# Editing a minibinder against a Shewanella DinB family protein

The surface this binder covers is formed by two helical stretches and a short piece of loop, where small and greasy side chains lie among charged ones. It belongs to a DinB family protein from an unclassified Shewanella.

Target sequence: MLTHYISTIDQGVAFLARLKEHEYCQLADGIPSSIGSHTRHILDHFISLQTSLDTGVVDYEVRQRGALLETSLTEALSQFAEVRRWILGLNAMTITKIVRVNADIGIHESHIIQVDSTLSRELMFACSHAIHHYSTLKTIYQLMGGVTSAEFGLAPSTASFNRNQCAH

Starting minibinder, 76 residues: SVDDLEAFIKLIKHLAKNDPEAALAVAQRMLKRLEDDDDDDDGDDDEDEARPKLKARLKKLVKKLEREVRRRRRRQ

Backbone model:
Amino acid sequence: MLTHYISTIDQGVAFLARLKEHEYCQLADGIPSSIGSHTRHILDHFISLQTSLDTGVVDYEVRQRGALLETSLTEALSQFAEVRRWILGLNAMTITKIVRVNADIGIHESHIIQVDSTLSRELMFACSHAIHHYSTLKTIYQLMGGVTSAEFGLAPSTASFNRNQCAH
Amino acid sequence: SVDDLEAFIKLIKHLAKNDPEAALAVAQRMLKRLEDDDDDDDGDDDEDEARPKLKARLKKLVKKLEREVRRRRRRQ
């Protein structure tokens, strides 16, 4: 189980590792957000899970405007490495802990809800959320003339289907 | 911290299995950050003597990756 979440982290690292420093904050034509903005969104979710071990609350609405994670590629890579180490250190007792989740579900105006969950369920969500952002990162980078692997940003089931076509 | 640097070295080694160019780039960025932090650091969290040993391991890893990248470019 955790091996697959580590693979999700490693996809993001491999993508970021190939960037030039200036590409991290660059805006592609027609895209109002940078690779750095999306990367911060990914990392903020994992940081919220780490914080929940102390607070009992996963708060996806806590964000820091202008955070170093949006502007520093090296800081983002360092934070991915820390998240990776943290996930590898999780055990069954920790991942089954009950947490409360704060999330904004409002489209037109803020509407915060609280729901009960487990750290395990939220780790699965954070990885799915990361893969969604990887799809956007792929698009941004390709518009800038960059090259990514064919599987970057694909849902796990889609990637498995594509591999099985190549087997025969 | 030392635990963070160890995690980063493990990440670099794992990345190098399939993408030694990306692994080299990550290793070089981390080494530069460590060199910059040593010059400007007033923090308490860098007092561990294991850090110079891990930095030396990272330097050796960079040299190994540079050789692997050169070998792959010659085969292409």

Every structure and binding outcome here is a computed prediction, and none is measured in an experiment. Each trial edits the parent, meaning the best design so far. The first parent is the starting design, which has no reliably predicted position on the target.

## Trial 1

Q: True or false: p.Ala22Gly changes predicted binding very little.

A: False; predicted binding improves greatly, and the edit is kept. The binder now settles into a definite position, with Gly22 in helix 2 just brushing target Ala17 and Arg18. Removing the methyl group probably lets the helices approach more closely.

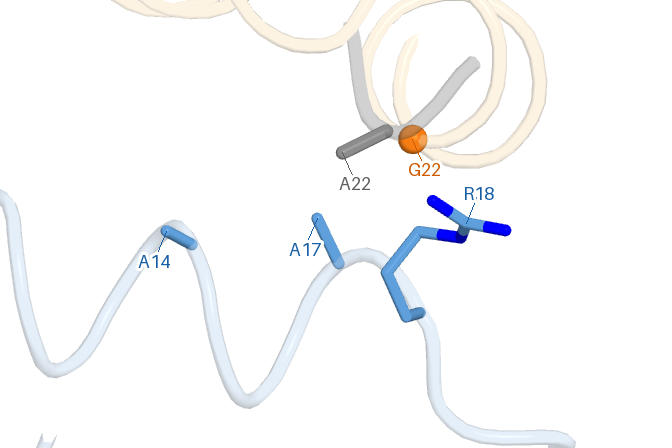
p.Ala22Gly beside target Ala14, Ala17 and Arg18, with the old side chain gray, the new orange and target residues blue. In every panel, a dashed line is a polar contact in that particular model; some don't hold up in repeat predictions, and the text doesn't count them.

## Trial 2

Q: Does p.Phe8Tyr/p.Arg29Asp weaken or strengthen the modelled grip?

A: It weakens it severely, so the parent stays. In the parent, Phe8 in helix 1 rests on target Leu77, Ser78 and Ala81, while Arg29 in helix 2 hydrogen-bonds to the target's Leu19 backbone and pairs with its Glu21. The variant cannot be placed reliably. Aspartate may repel that glutamate, though neither edit is isolated.

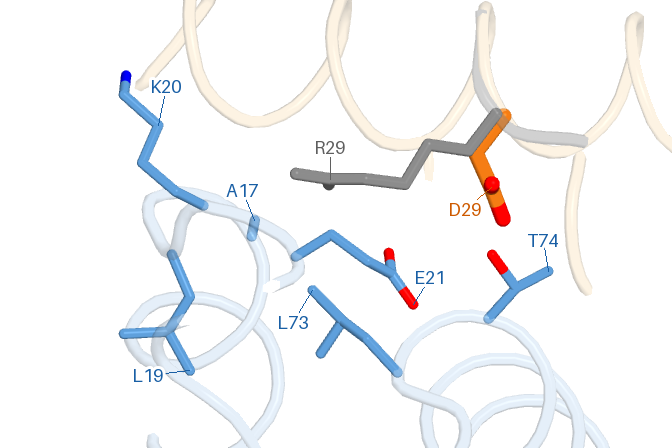
p.Arg29Asp, overlaid on the parent's pose, near target Leu19, Glu21 and Leu73.

## Trial 3

Q: If we introduce p.Leu15Met, should we expect improvement?

A: No, expect a steep decline; the edit is dropped. Leu15 in helix 1 only grazes target Val13, Ala14 and Ala17, yet methionine leaves no dependable pose. Such light contacts do not explain the loss.

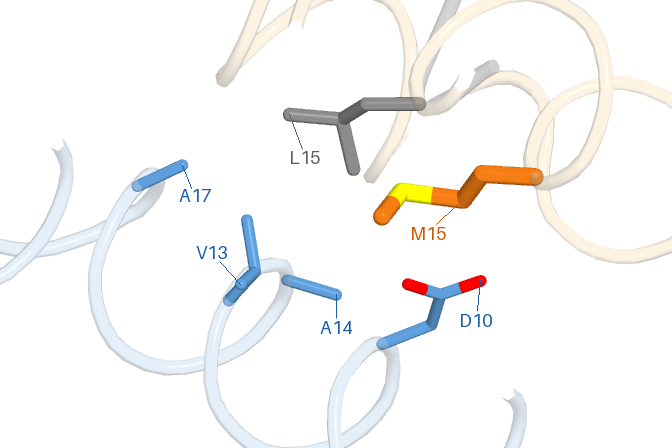
p.Leu15Met beside target Val13, Ala14 and Ala17.

## Trial 4

Q: Does p.Lys10Glu give better predicted affinity than the parent has?

A: Yes, better predicted affinity, and the edit carries forward. Lys10 in helix 1 has no lasting partner, whereas Glu10 lies against target Arg85 and forms a salt bridge. Binder Glu6 gains a bridge to the same arginine, suggesting that an acidic patch suits this spot.

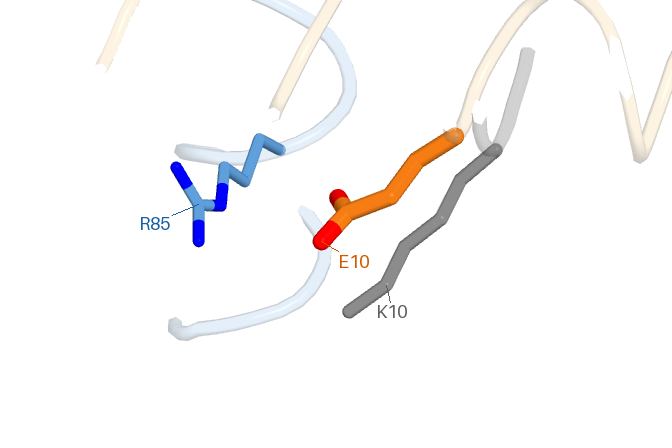
p.Lys10Glu beside target Arg85.

## Trial 5

Q: Is p.Glu6Asp expected to increase affinity?

A: No; little change is expected, and the parent stays. The shorter acid in helix 1 keeps the salt bridge to target Arg85 and also rests against it. Elsewhere, binder Met30 gains contact with target Thr74, while binder Asp3, Leu15 and Arg29 lose contacts with target Arg85, Ala14 and Leu73, respectively. These shifts may roughly cancel.

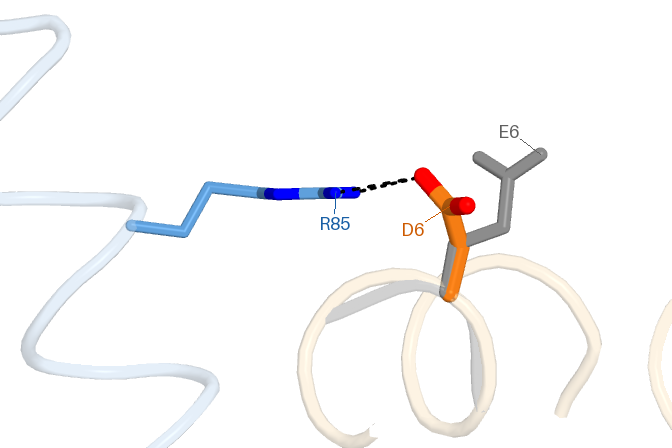
p.Glu6Asp beside target Arg85.

## Trial 6

Q: Is it true that p.Phe8Tyr/p.Glu21Val leaves predicted binding unaffected?

A: No, predicted binding rises, and both edits are kept. Tyr8 covers target Leu77 and Ser78 just as phenylalanine does. In helix 2, binder position 21 trades a salt bridge with target Arg18 for packing against it, while binder Leu15 loses its packing against target Ala14. Valine may suit the arginine's hydrocarbon stem, but the credit cannot be divided.

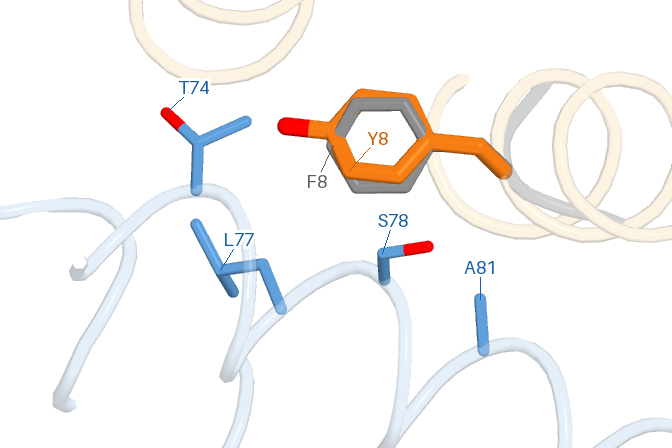
p.Phe8Tyr beside target Leu77, Ser78 and Ala81.

## Trial 7

Q: True or false: p.Ala7Met/p.Arg29Pro hardly alters computed binding.

A: False; computed binding deteriorates sharply, and both edits are dropped. The parent's Ala7 in helix 1 nestles against target Ala81 and Arg85, and its Arg29 engages target Leu19, Glu21 and Leu73. The variant has no clear placement. Methionine could crowd the interface, and proline could disrupt helix 2.

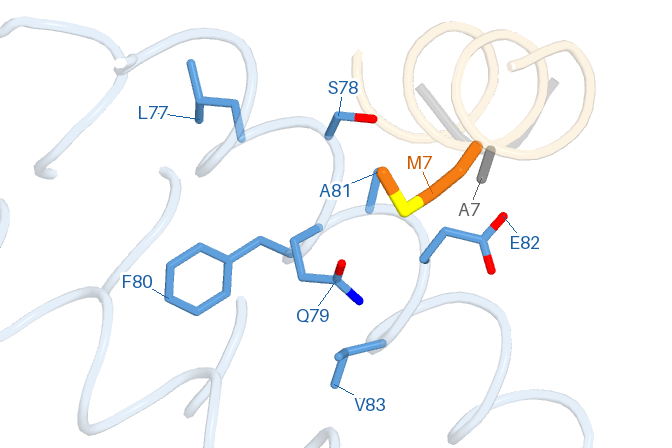
p.Ala7Met, overlaid on the parent's pose, near target Ser78, Ala81 and Glu82.

## Trial 8

Q: Would p.Ala25Phe loosen or tighten the predicted grip?

A: It loosens it greatly, so the parent stays. Ala25 in helix 2 lightly touches target Ala17, and phenylalanine leaves the binder's position uncertain. There is probably no room for a ring here.

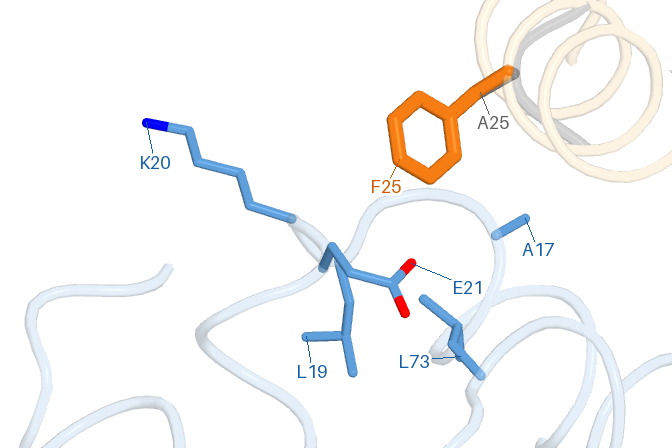
p.Ala25Phe, overlaid on the parent's pose, near target Ala17, Leu19 and Lys20.

## Trial 9

Q: Should we expect p.Met30Ser to improve the binder?

A: No, expect a large decline; the edit is discarded. Met30 in helix 2 leans on target Thr74, and no convincing complex emerges with serine. A short, polar side chain may be unable to replace that packing.

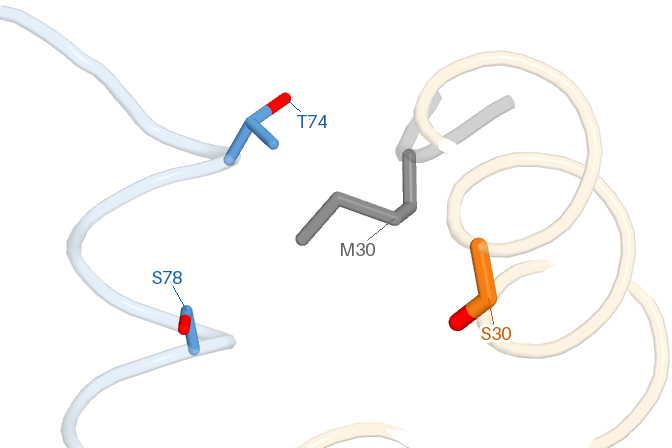
p.Met30Ser beside target Thr74 and Ser78.

## Trial 10

Q: Does p.Glu6Asp/p.Glu10Lys give better computed affinity?

A: No, far poorer computed affinity, and the parent stays. The parent's Glu6 and Glu10 both pair with target Arg85, while the variant has no settled pose. Since Asp6 is tolerated in trial 5, suspicion falls on the charge reversal.

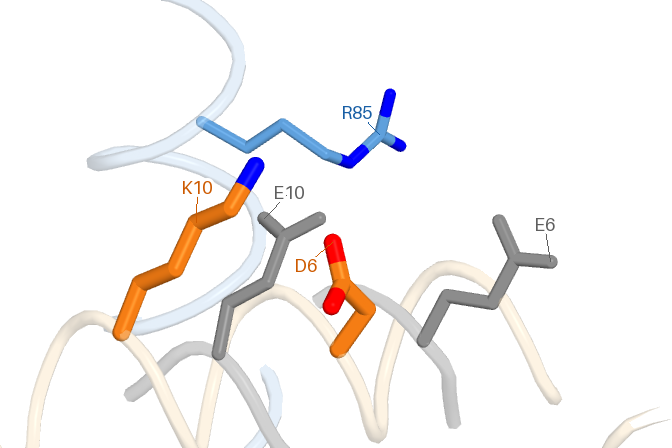
p.Glu6Asp/p.Glu10Lys beside target Arg85.

## Trial 11

Q: Is p.Ala7Gly/p.Glu10Tyr expected to raise affinity?

A: No; a large decrease is expected, and neither edit is kept. The parent's Ala7 sits on target Ala81 and Arg85, and its Glu10 bridges to that arginine. The variant cannot be positioned with confidence. Glycine removes a packing methyl and tyrosine removes a charge, and either could be responsible.

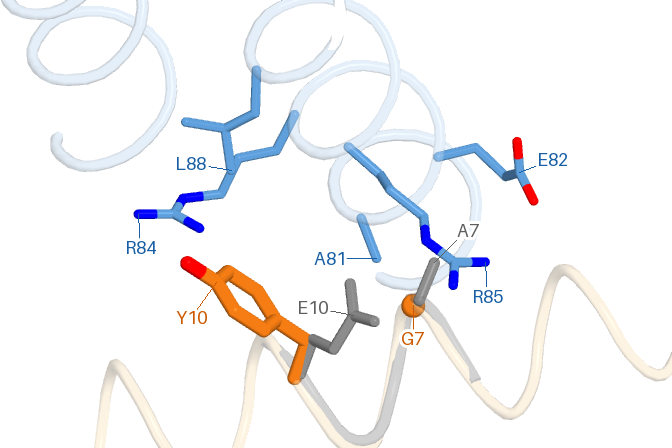
p.Ala7Gly/p.Glu10Tyr, overlaid on the parent's pose, near target Ala81, Arg84 and Arg85.

## Trial 12

Q: Is it true that p.Glu10Lys alone leaves modelled binding unaffected?

A: No, modelled binding drops steeply, so Glu10 stays. Lysine replaces a salt bridge to target Arg85 with likely repulsion, and no reliable pose remains. The direction agrees with trial 4, but an earlier parent holds its pose with Lys10, so this contact does not fully explain the size.

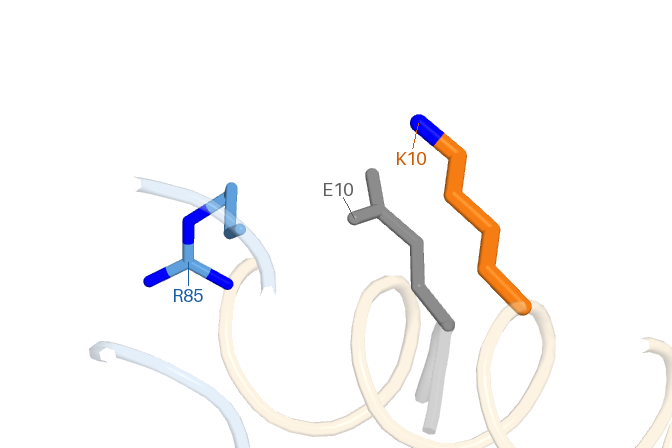
p.Glu10Lys beside target Arg85.

## Trial 13

Q: True or false: p.Arg29Leu makes little difference to predicted binding.

A: False; predicted binding deteriorates greatly, and Arg29 stays. The variant lacks a trustworthy placement. Leucine might still cover target Leu73, but its side chain can neither hydrogen-bond to the target's Leu19 backbone nor pair with its Glu21. Aspartate and proline share that shortcoming, which suggests these polar links matter.

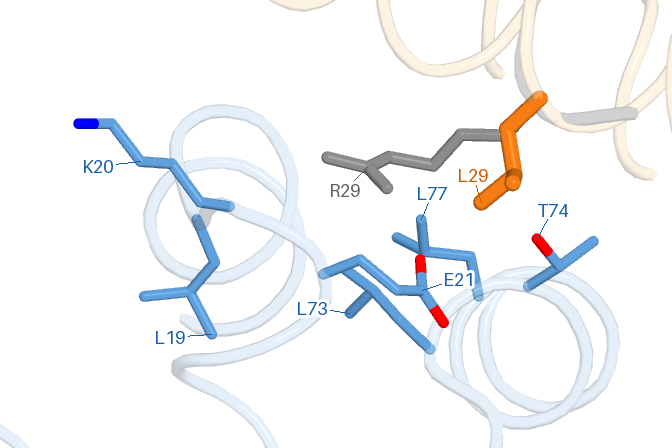
p.Arg29Leu, overlaid on the parent's pose, near target Leu19, Glu21 and Leu73.

## Trial 14

Q: Does p.Leu15His/p.Asp19Ser strengthen or weaken the computed grip?

A: It weakens it severely, and both edits are dropped. The parent's Leu15 skims target Val13, Ala14 and Ala17, and its loop residue Asp19 pairs with target Arg18. The variant finds no definite position. A polar ring beside nonpolar residues, the missing charge, or both may be the cause.

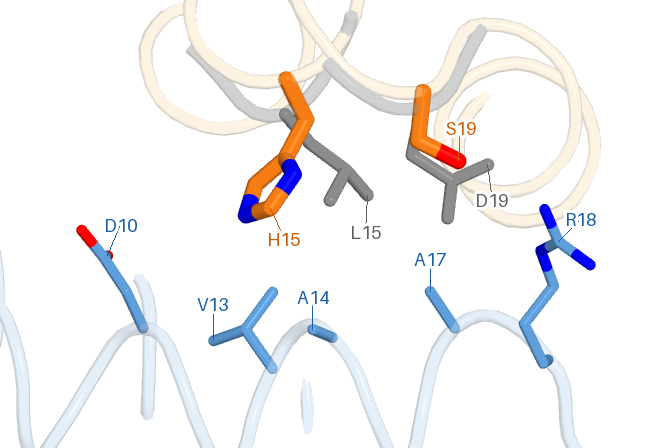
p.Leu15His/p.Asp19Ser, overlaid on the parent's pose, near target Val13, Ala14, Ala17 and Arg18.

## Trial 15

Q: If we introduce p.Asp19Gly, should we expect a better binder?

A: No, expect a much poorer one; the parent stays. The salt bridge to target Arg18 disappears, and glycine makes no lasting contact. Binder Val21 and Arg29 stop packing against target Arg18 and Leu73, respectively. New packing of binder His14 on target Asp10 and binder Leu15 on target Val13 apparently cannot compensate, so the bridge may help align the wider interface.

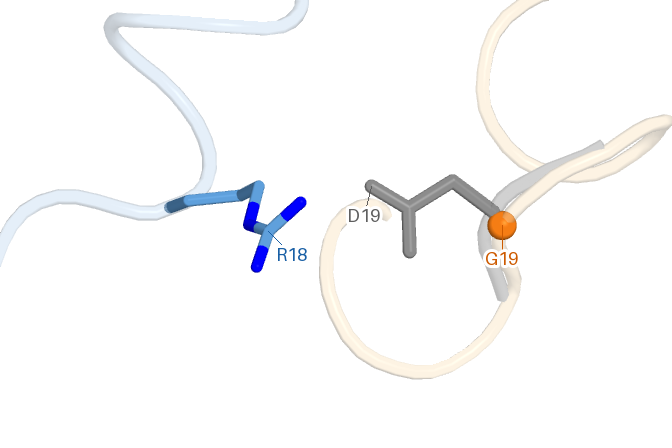
p.Asp19Gly beside target Arg18.

## Trial 16

Q: Does p.Tyr8Asp/p.Arg33Gln improve on the parent's predicted affinity?

A: No, predicted affinity is far poorer, and neither edit is kept. The parent's Tyr8 covers target Leu77 and Ser78, and its Arg33 in helix 2 pairs with target Glu75. The variant has no credible pose. Placing an acid against leucine and removing a salt bridge could each contribute.

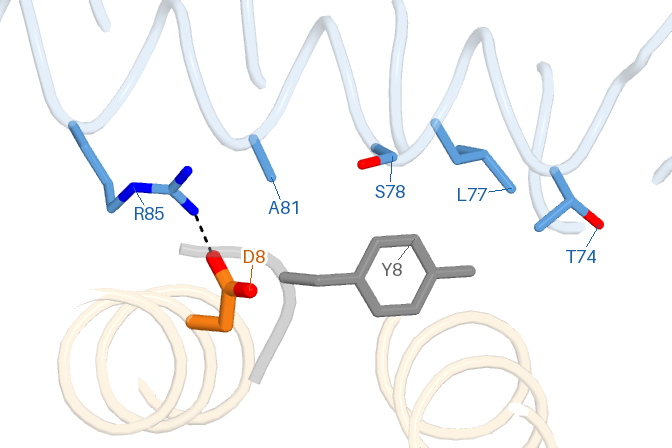
p.Tyr8Asp beside target Leu77, Ser78 and Ala81.

## Trial 17

Q: Is p.Val26Leu/p.Arg33Lys expected to increase affinity?

A: No; a decrease is expected, and the parent stays. Leu26 in helix 2 retains valine's contacts with target Ala17 and Leu77. Lys33 keeps the bridge to target Glu75 but shifts its packing to target Thr74. Binder Tyr8 also reaches target Ala81, and binder Arg29 hydrogen-bonds to the target's Ala17 backbone. These contacts leave the decline unexplained.

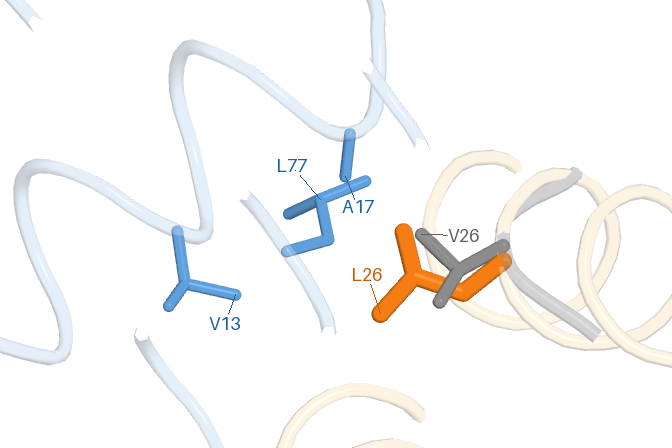
p.Val26Leu beside target Val13, Ala17 and Leu77.

## Trial 18

Q: Is it true that p.Asp4Ser/p.Lys64Ala leaves predicted binding unchanged?

A: No, predicted binding rises, and both edits are kept. Asp4 in helix 1 holds a negative charge near target Glu82, whereas Ser4 touches that glutamate and hydrogen-bonds to it. Position 64 in helix 3 has no lasting target contact either way. Relief of repulsion is a plausible reason, though neither edit is tested alone.

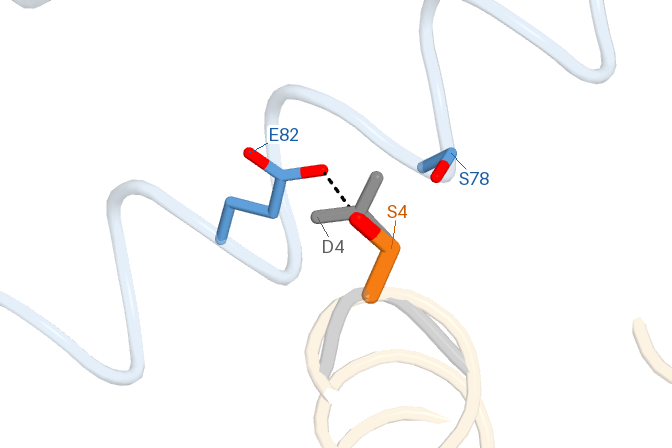
p.Asp4Ser beside target Ser78 and Glu82.

## The final design and what the target wants

The best design comes from trial 18 and carries p.Asp4Ser/p.Phe8Tyr/p.Lys10Glu/p.Glu21Val/p.Ala22Gly/p.Lys64Ala. Its interface is confidently modelled, and its predicted binding is far better than the starting design's.

Final sequence: SVDSLEAYIELIKHLAKNDPVGALAVAQRMLKRLEDDDDDDDGDDDEDEARPKLKARLKKLVKALEREVRRRRRRQ

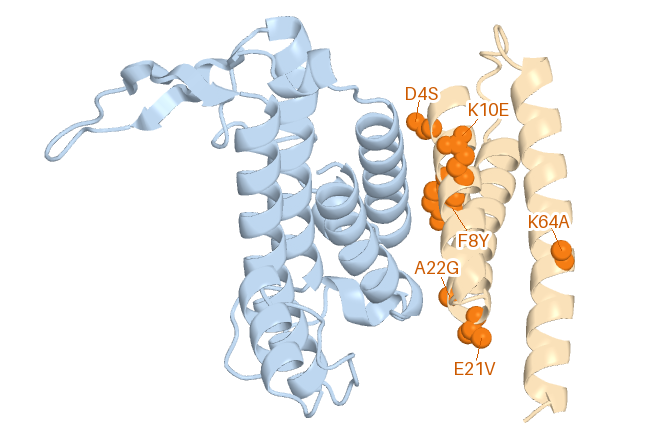
The final complex, with the target pale blue, the binder pale orange and side chains that differ from the start as orange spheres.

The predictions favor a closely fitting centre. Binder Gly22 and Ala25 stay small opposite target Ala17, and binder Ala7 fits against target Ala81. An aromatic ring at binder position 8 joins Val26 over target Leu77. Binder Leu11 adds packing on target Val13 and Ala81, and binder His14 hydrogen-bonds to target Asp10 and Arg84, though neither is tested.

Around that centre, the predictions favor complementary polar groups: acids at binder positions 6 and 10 for target Arg85, aspartate at 19 for target Arg18, and arginine at 29 for target Glu21 and the neighbouring loop backbone. On the less certain evidence of paired edits, they also favor serine at 4, valine at 21 and arginine at 33.

They argue against bulk at binder position 25, positive charge at 10, and loss of the charges at 19 and 29. Binder Leu15 and Met30 also look best left alone, since the replacements tried sharply reduce predicted binding despite their modest contacts.